Client: A lysine on one of the target's helices sits between a glutamate and an aspartate of my antibody Fv. The target is 5-carboxymethyl-2-hydroxymuconate isomerase from Vitreoscilla.

Target: MPHLILSVSAPLAEHKIHLLKTAHQAMLSTQIAPALDVKSRVMVWDDFMVGQGSDDAFVHVEIRLLQKPERTNEVQKALSDAVIQALQQVILAKDRAVQVSCEIVLMNAAVYGKVKIEAFQ

Starting Fv: VH: QVQLQQSDAELVKPGASVKISCKASGYDLTTQQVHWVKQKPEQGLEWIGYIWEVLGRTKYNEKFKGKATLTADKSSSTAYMQLNSLTSEDSAVYFCKMAFSPYWGQGTTLTVSS VL: DIVMTQSQKFMSTSLGNRVSVTCKASQNVYEMLAWFQQKPGQSPKTLIYSADVRYSGVPDRFTGSGSGTDFTLTINNVQSEDLAEYFCQQLYSLPFTFGGGTKLEIK

Consultant: That is target K21, numbering sequentially along each chain rather than by an antibody scheme. Every structure and binding effect here is a model's prediction, with no assay behind it.

Client: What does heavy P102G do? That CDR-H3 proline rests against target Q89.

Consultant: Predicted binding is essentially unchanged, so the starting design remains the current lead. Glycine loses the contact, while heavy Q32 and R57 gain hydrogen bonds to the target. The proline ring seems dispensable.

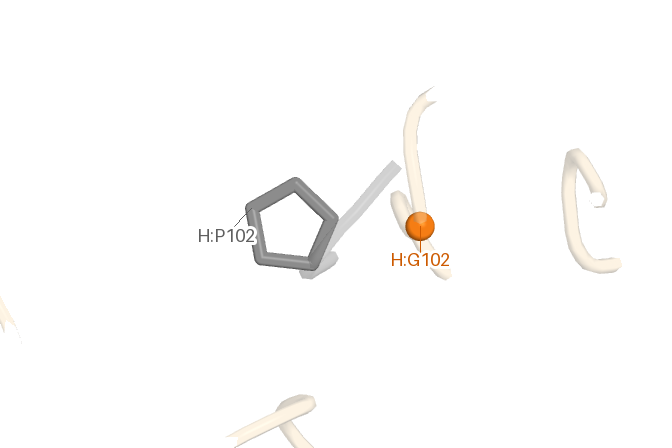
Heavy P102G, with the old binder overlaid on the new pose, old in gray and new in orange; target residues, blue elsewhere, are too distant to appear. The close-ups each come from a single predicted structure, whose polar contacts are dashed; the description keeps to bonds found in a majority of the models.

Client: And light D52G, removing a salt bridge to target K21?

Consultant: Predicted affinity is lower. Glycine makes no lasting contact, and the lysine probably benefits from the aspartate's negative charge even with light E31 nearby.

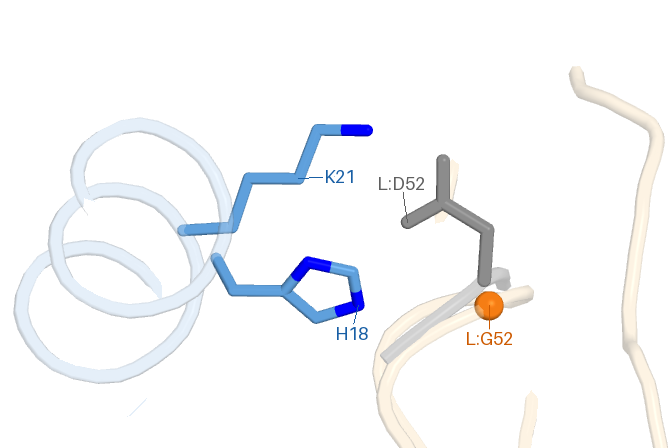
Light D52G beside target H18 and K21.

Client: Light M32 lies against target Q25 and L28. How does M32L fare?

Consultant: Predicted binding is greatly reduced. Leucine touches the same residues, but light S50 loses its backbone hydrogen bond to target K21, and light Y55 leaves target V90. A branched side chain may fit less easily than flexible methionine, shifting the light chain.

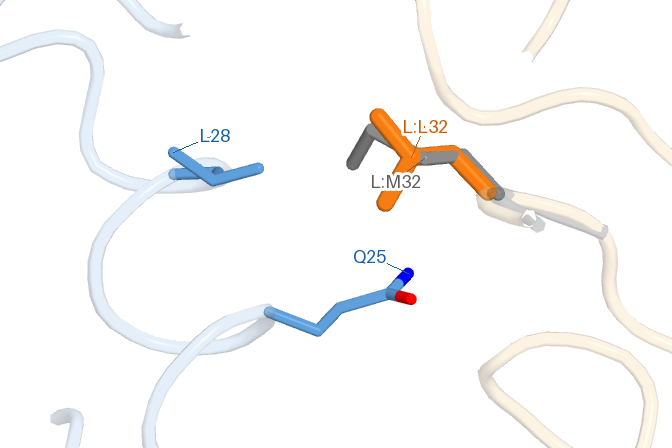
Light M32L with target Q25 and L28.

Client: Take heavy Q32R/light V53F. The glutamine contacts target D81, A82 and Q85; the valine, target H18 and V90.

Consultant: The pair is predicted to destabilize the complex severely. No reliable bound arrangement emerges, so contacts cannot explain it. Both replacements are larger and might crowd the interface, but neither can be singled out.

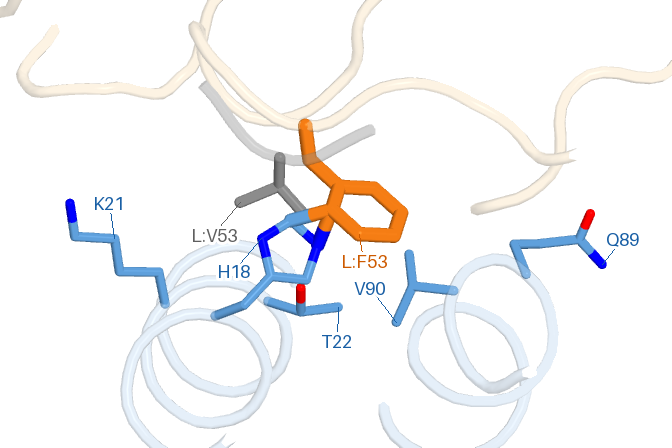
Light V53F amid target H18, K21, T22, Q89 and V90.

Client: What about heavy Y27S/light Y49W? The heavy tyrosine only grazes target Q85, and the light one, a framework residue, meets target Q25.

Consultant: Predicted binding is improved, and this design becomes the current lead. The serine has no stable contact, but the tryptophan spans target T22, Q25, A26 and A86. Heavy T31 and Q32 also gain hydrogen bonds to target Q85. The broader ring plausibly covers the surface over those small alanines better, though either swap could contribute.

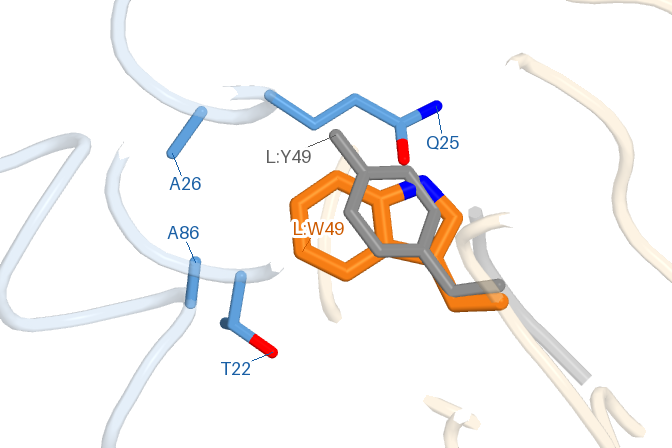
Light Y49W against target T22, Q25, A26 and A86.

Client: Heavy Q33 hydrogen-bonds to the backbone of target S29. What happens with Q33N?

Consultant: Predicted affinity falls below the current lead's. Asparagine keeps the amide but is one carbon shorter, and apparently cannot reach. Heavy T31 also loses its bond to target Q85.

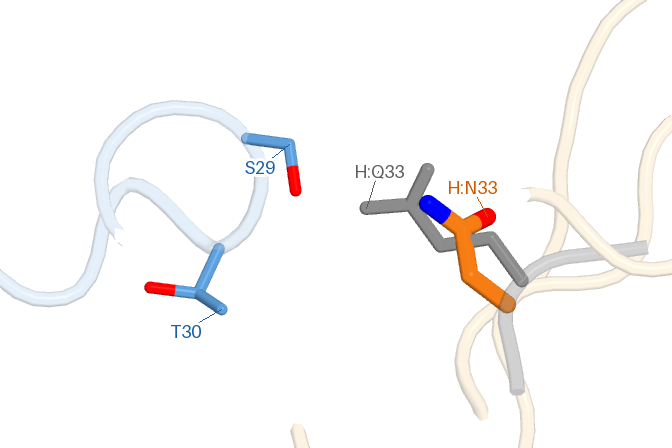
Heavy Q33N near target S29 and T30.

Client: And heavy K59H/light M32N? The lysine just brushes target Q31, and the methionine sits on target Q25 and L28.

Consultant: Together they reduce predicted binding. Histidine stays peripheral, while asparagine leaves L28 and scarcely meets Q25, which also loses a hydrogen bond from light S50. Given the leucine result, I suspect methionine's long, unbranched shape matters, though the heavy swap may share responsibility.

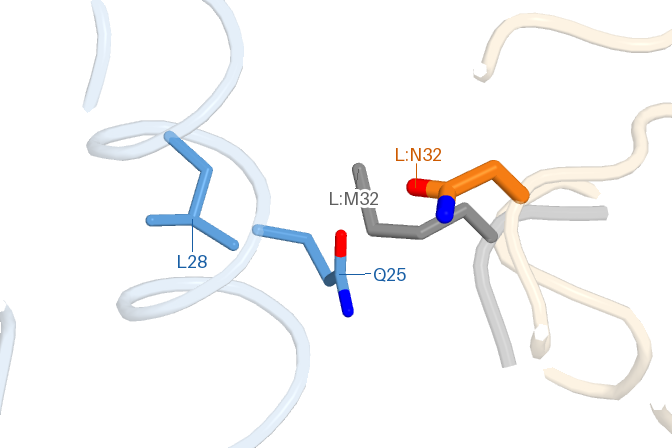
Light M32N with target Q25 and L28.

Client: Consider light E31D/W49Y. The glutamate pairs with target K21, and the tryptophan covers target T22, Q25, A26 and A86.

Consultant: Predicted affinity is lower. Aspartate keeps the salt bridge. Tyrosine retains T22 and Q25 and hydrogen-bonds to the A26 backbone, but no longer lies against either alanine. That fits a preference for tryptophan, without separating it from the effect of shortening the acid.

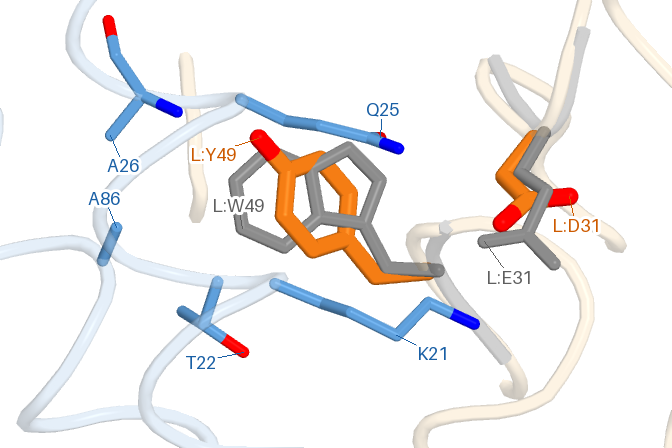
Light W49Y/E31D with target K21, T22, Q25, A26 and A86.

Client: How about heavy L55Q/F100L? The leucine contacts target V75 and A78; the phenylalanine, target A26, A82, Q85 and A86.

Consultant: Predicted binding is sharply reduced, and the model finds no convincing placement for the Fv. One swap puts a polar group on a hydrophobic patch, and the other removes an aromatic ring from between helices. Either could plausibly undermine the interface.

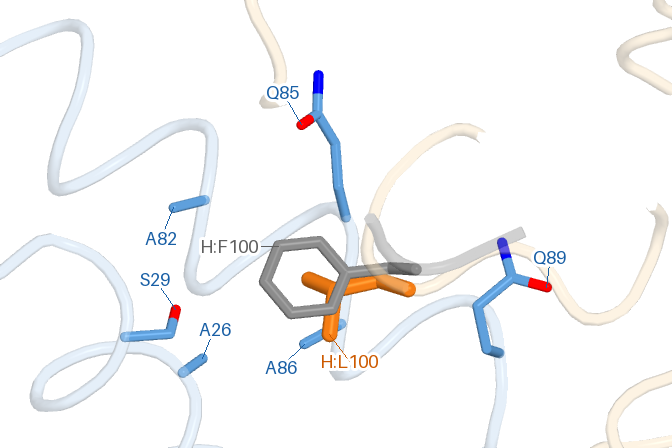
Heavy F100L, overlaid on the earlier design's pose, with target A26, S29, A82, Q85, A86 and Q89.

Client: In the current lead, heavy P102 hardly touches target Q89. What does P102A do?

Consultant: It is predicted to stabilize the complex, and joins heavy Y27S/light Y49W in the current lead. Alanine's contact is just as faint, so the contacts don't explain the gain. Perhaps it lets the loop settle better than proline does, without glycine's floppiness.

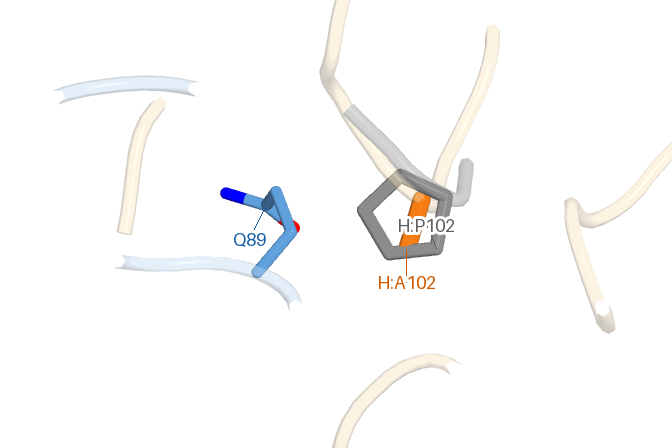
Heavy P102A beside target Q89.

Client: And heavy R57V? The arginine hydrogen-bonds to the backbone of target T30.

Consultant: Predicted binding is reduced. Valine forms no persistent contact, presumably because it has neither the length nor the side-chain donors for that bond.

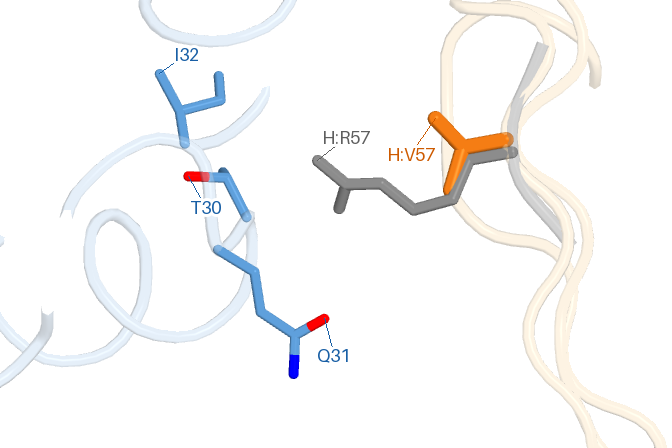
Heavy R57V near target T30, Q31 and I32.

Client: Take heavy S101F/light S50D. The heavy serine skims target Q89; the light one hydrogen-bonds to target K21, through backbone, and to Q25.

Consultant: Predicted affinity is much lower. Phenylalanine now rests on Q89 and aspartate still bonds to Q25, but the K21 bond disappears, and light V53 and Y55 both lose target V90. Added bulk or charge may displace CDR-L2; which swap is responsible is unclear.

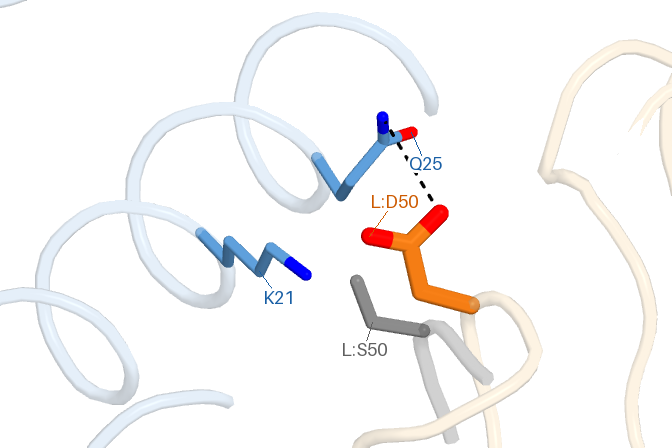
Light S50D with target K21 and Q25.

Client: What about heavy A102I, where alanine is at the edge of contact with target Q89?

Consultant: It is predicted to destabilize the complex. Isoleucine makes no better contact there, and although light M32 regains target Q25, nothing in the contacts accounts for the loss. With glycine neutral and alanine favorable against proline, this loop position may prefer a small side chain.

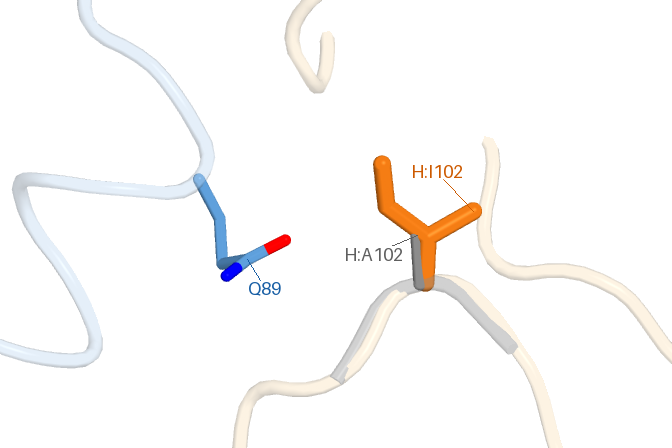
Heavy A102I beside target Q89.

Client: And light V53I/R54G? The valine contacts target H18, K21 and V90, while the arginine only brushes V90.

Consultant: Predicted binding is reduced. Isoleucine keeps H18 and K21 but trades V90 for T22, glycine remains marginal, and light Y55 also loses V90. Either extra bulk or a looser backbone could move the loop off that hydrophobic residue.

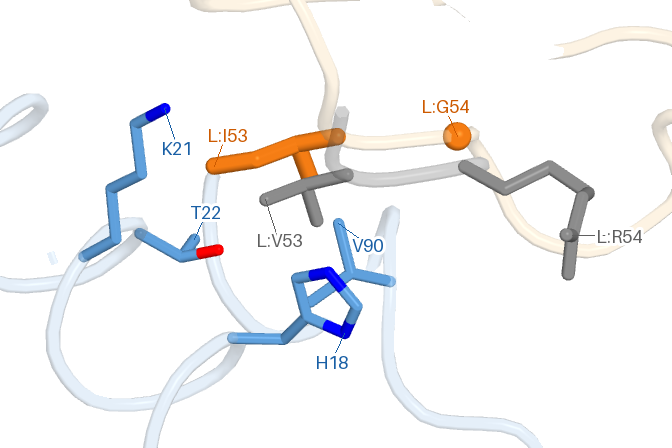
Light V53I/R54G with target H18, K21, T22 and V90.

Client: Which design comes out best overall?

Consultant: The one carrying heavy Y27S/heavy P102A/light Y49W. Its predicted binding is greatly improved over the start, and its interface is modelled with confidence.

Final Fv: VH: QVQLQQSDAELVKPGASVKISCKASGSDLTTQQVHWVKQKPEQGLEWIGYIWEVLGRTKYNEKFKGKATLTADKSSSTAYMQLNSLTSEDSAVYFCKMAFSAYWGQGTTLTVSS VL: DIVMTQSQKFMSTSLGNRVSVTCKASQNVYEMLAWFQQKPGQSPKTLIWSADVRYSGVPDRFTGSGSGTDFTLTINNVQSEDLAEYFCQQLYSLPFTFGGGTKLEIK

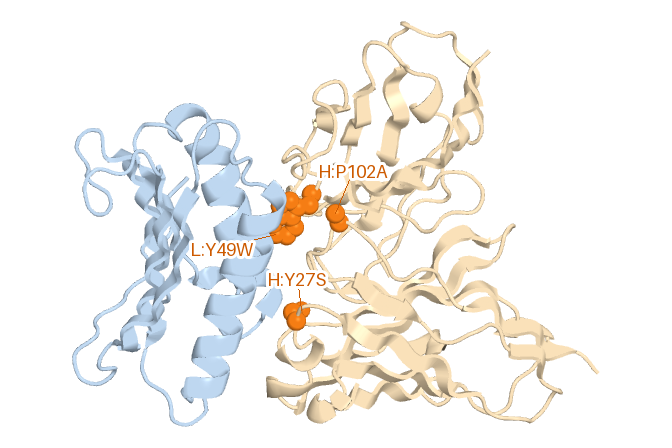
The whole final complex, target pale blue and binder pale orange, with side chains that differ from the start as orange spheres.

Client: So what does this target want from a binder?

Consultant: The predictions favor acidic partners for target K21, at light E31 and D52, and long hydrogen-bond donors, heavy Q33 and R57, reaching the backbone of target S29 and T30. They favor unbranched light M32 against target L28 and a small alanine at heavy 102.

The best design also has aromatic light W49 and heavy F100 over target A26 and A86, hydrophobic heavy L55 on target V75 and A78, and heavy Q32 bonding to target Q85. Compact light S50 bonds to target K21 and Q25, while light V53 and Y55 cover target V90. Support for these is less direct, since none was swapped alone.

The predictions argue against shortening the donors, removing the light D52 charge, or branching light 32. More tentatively, avoid adding bulk around CDR-L2 and heavy 101–102: every design that loses contact with target V90 has lower predicted affinity.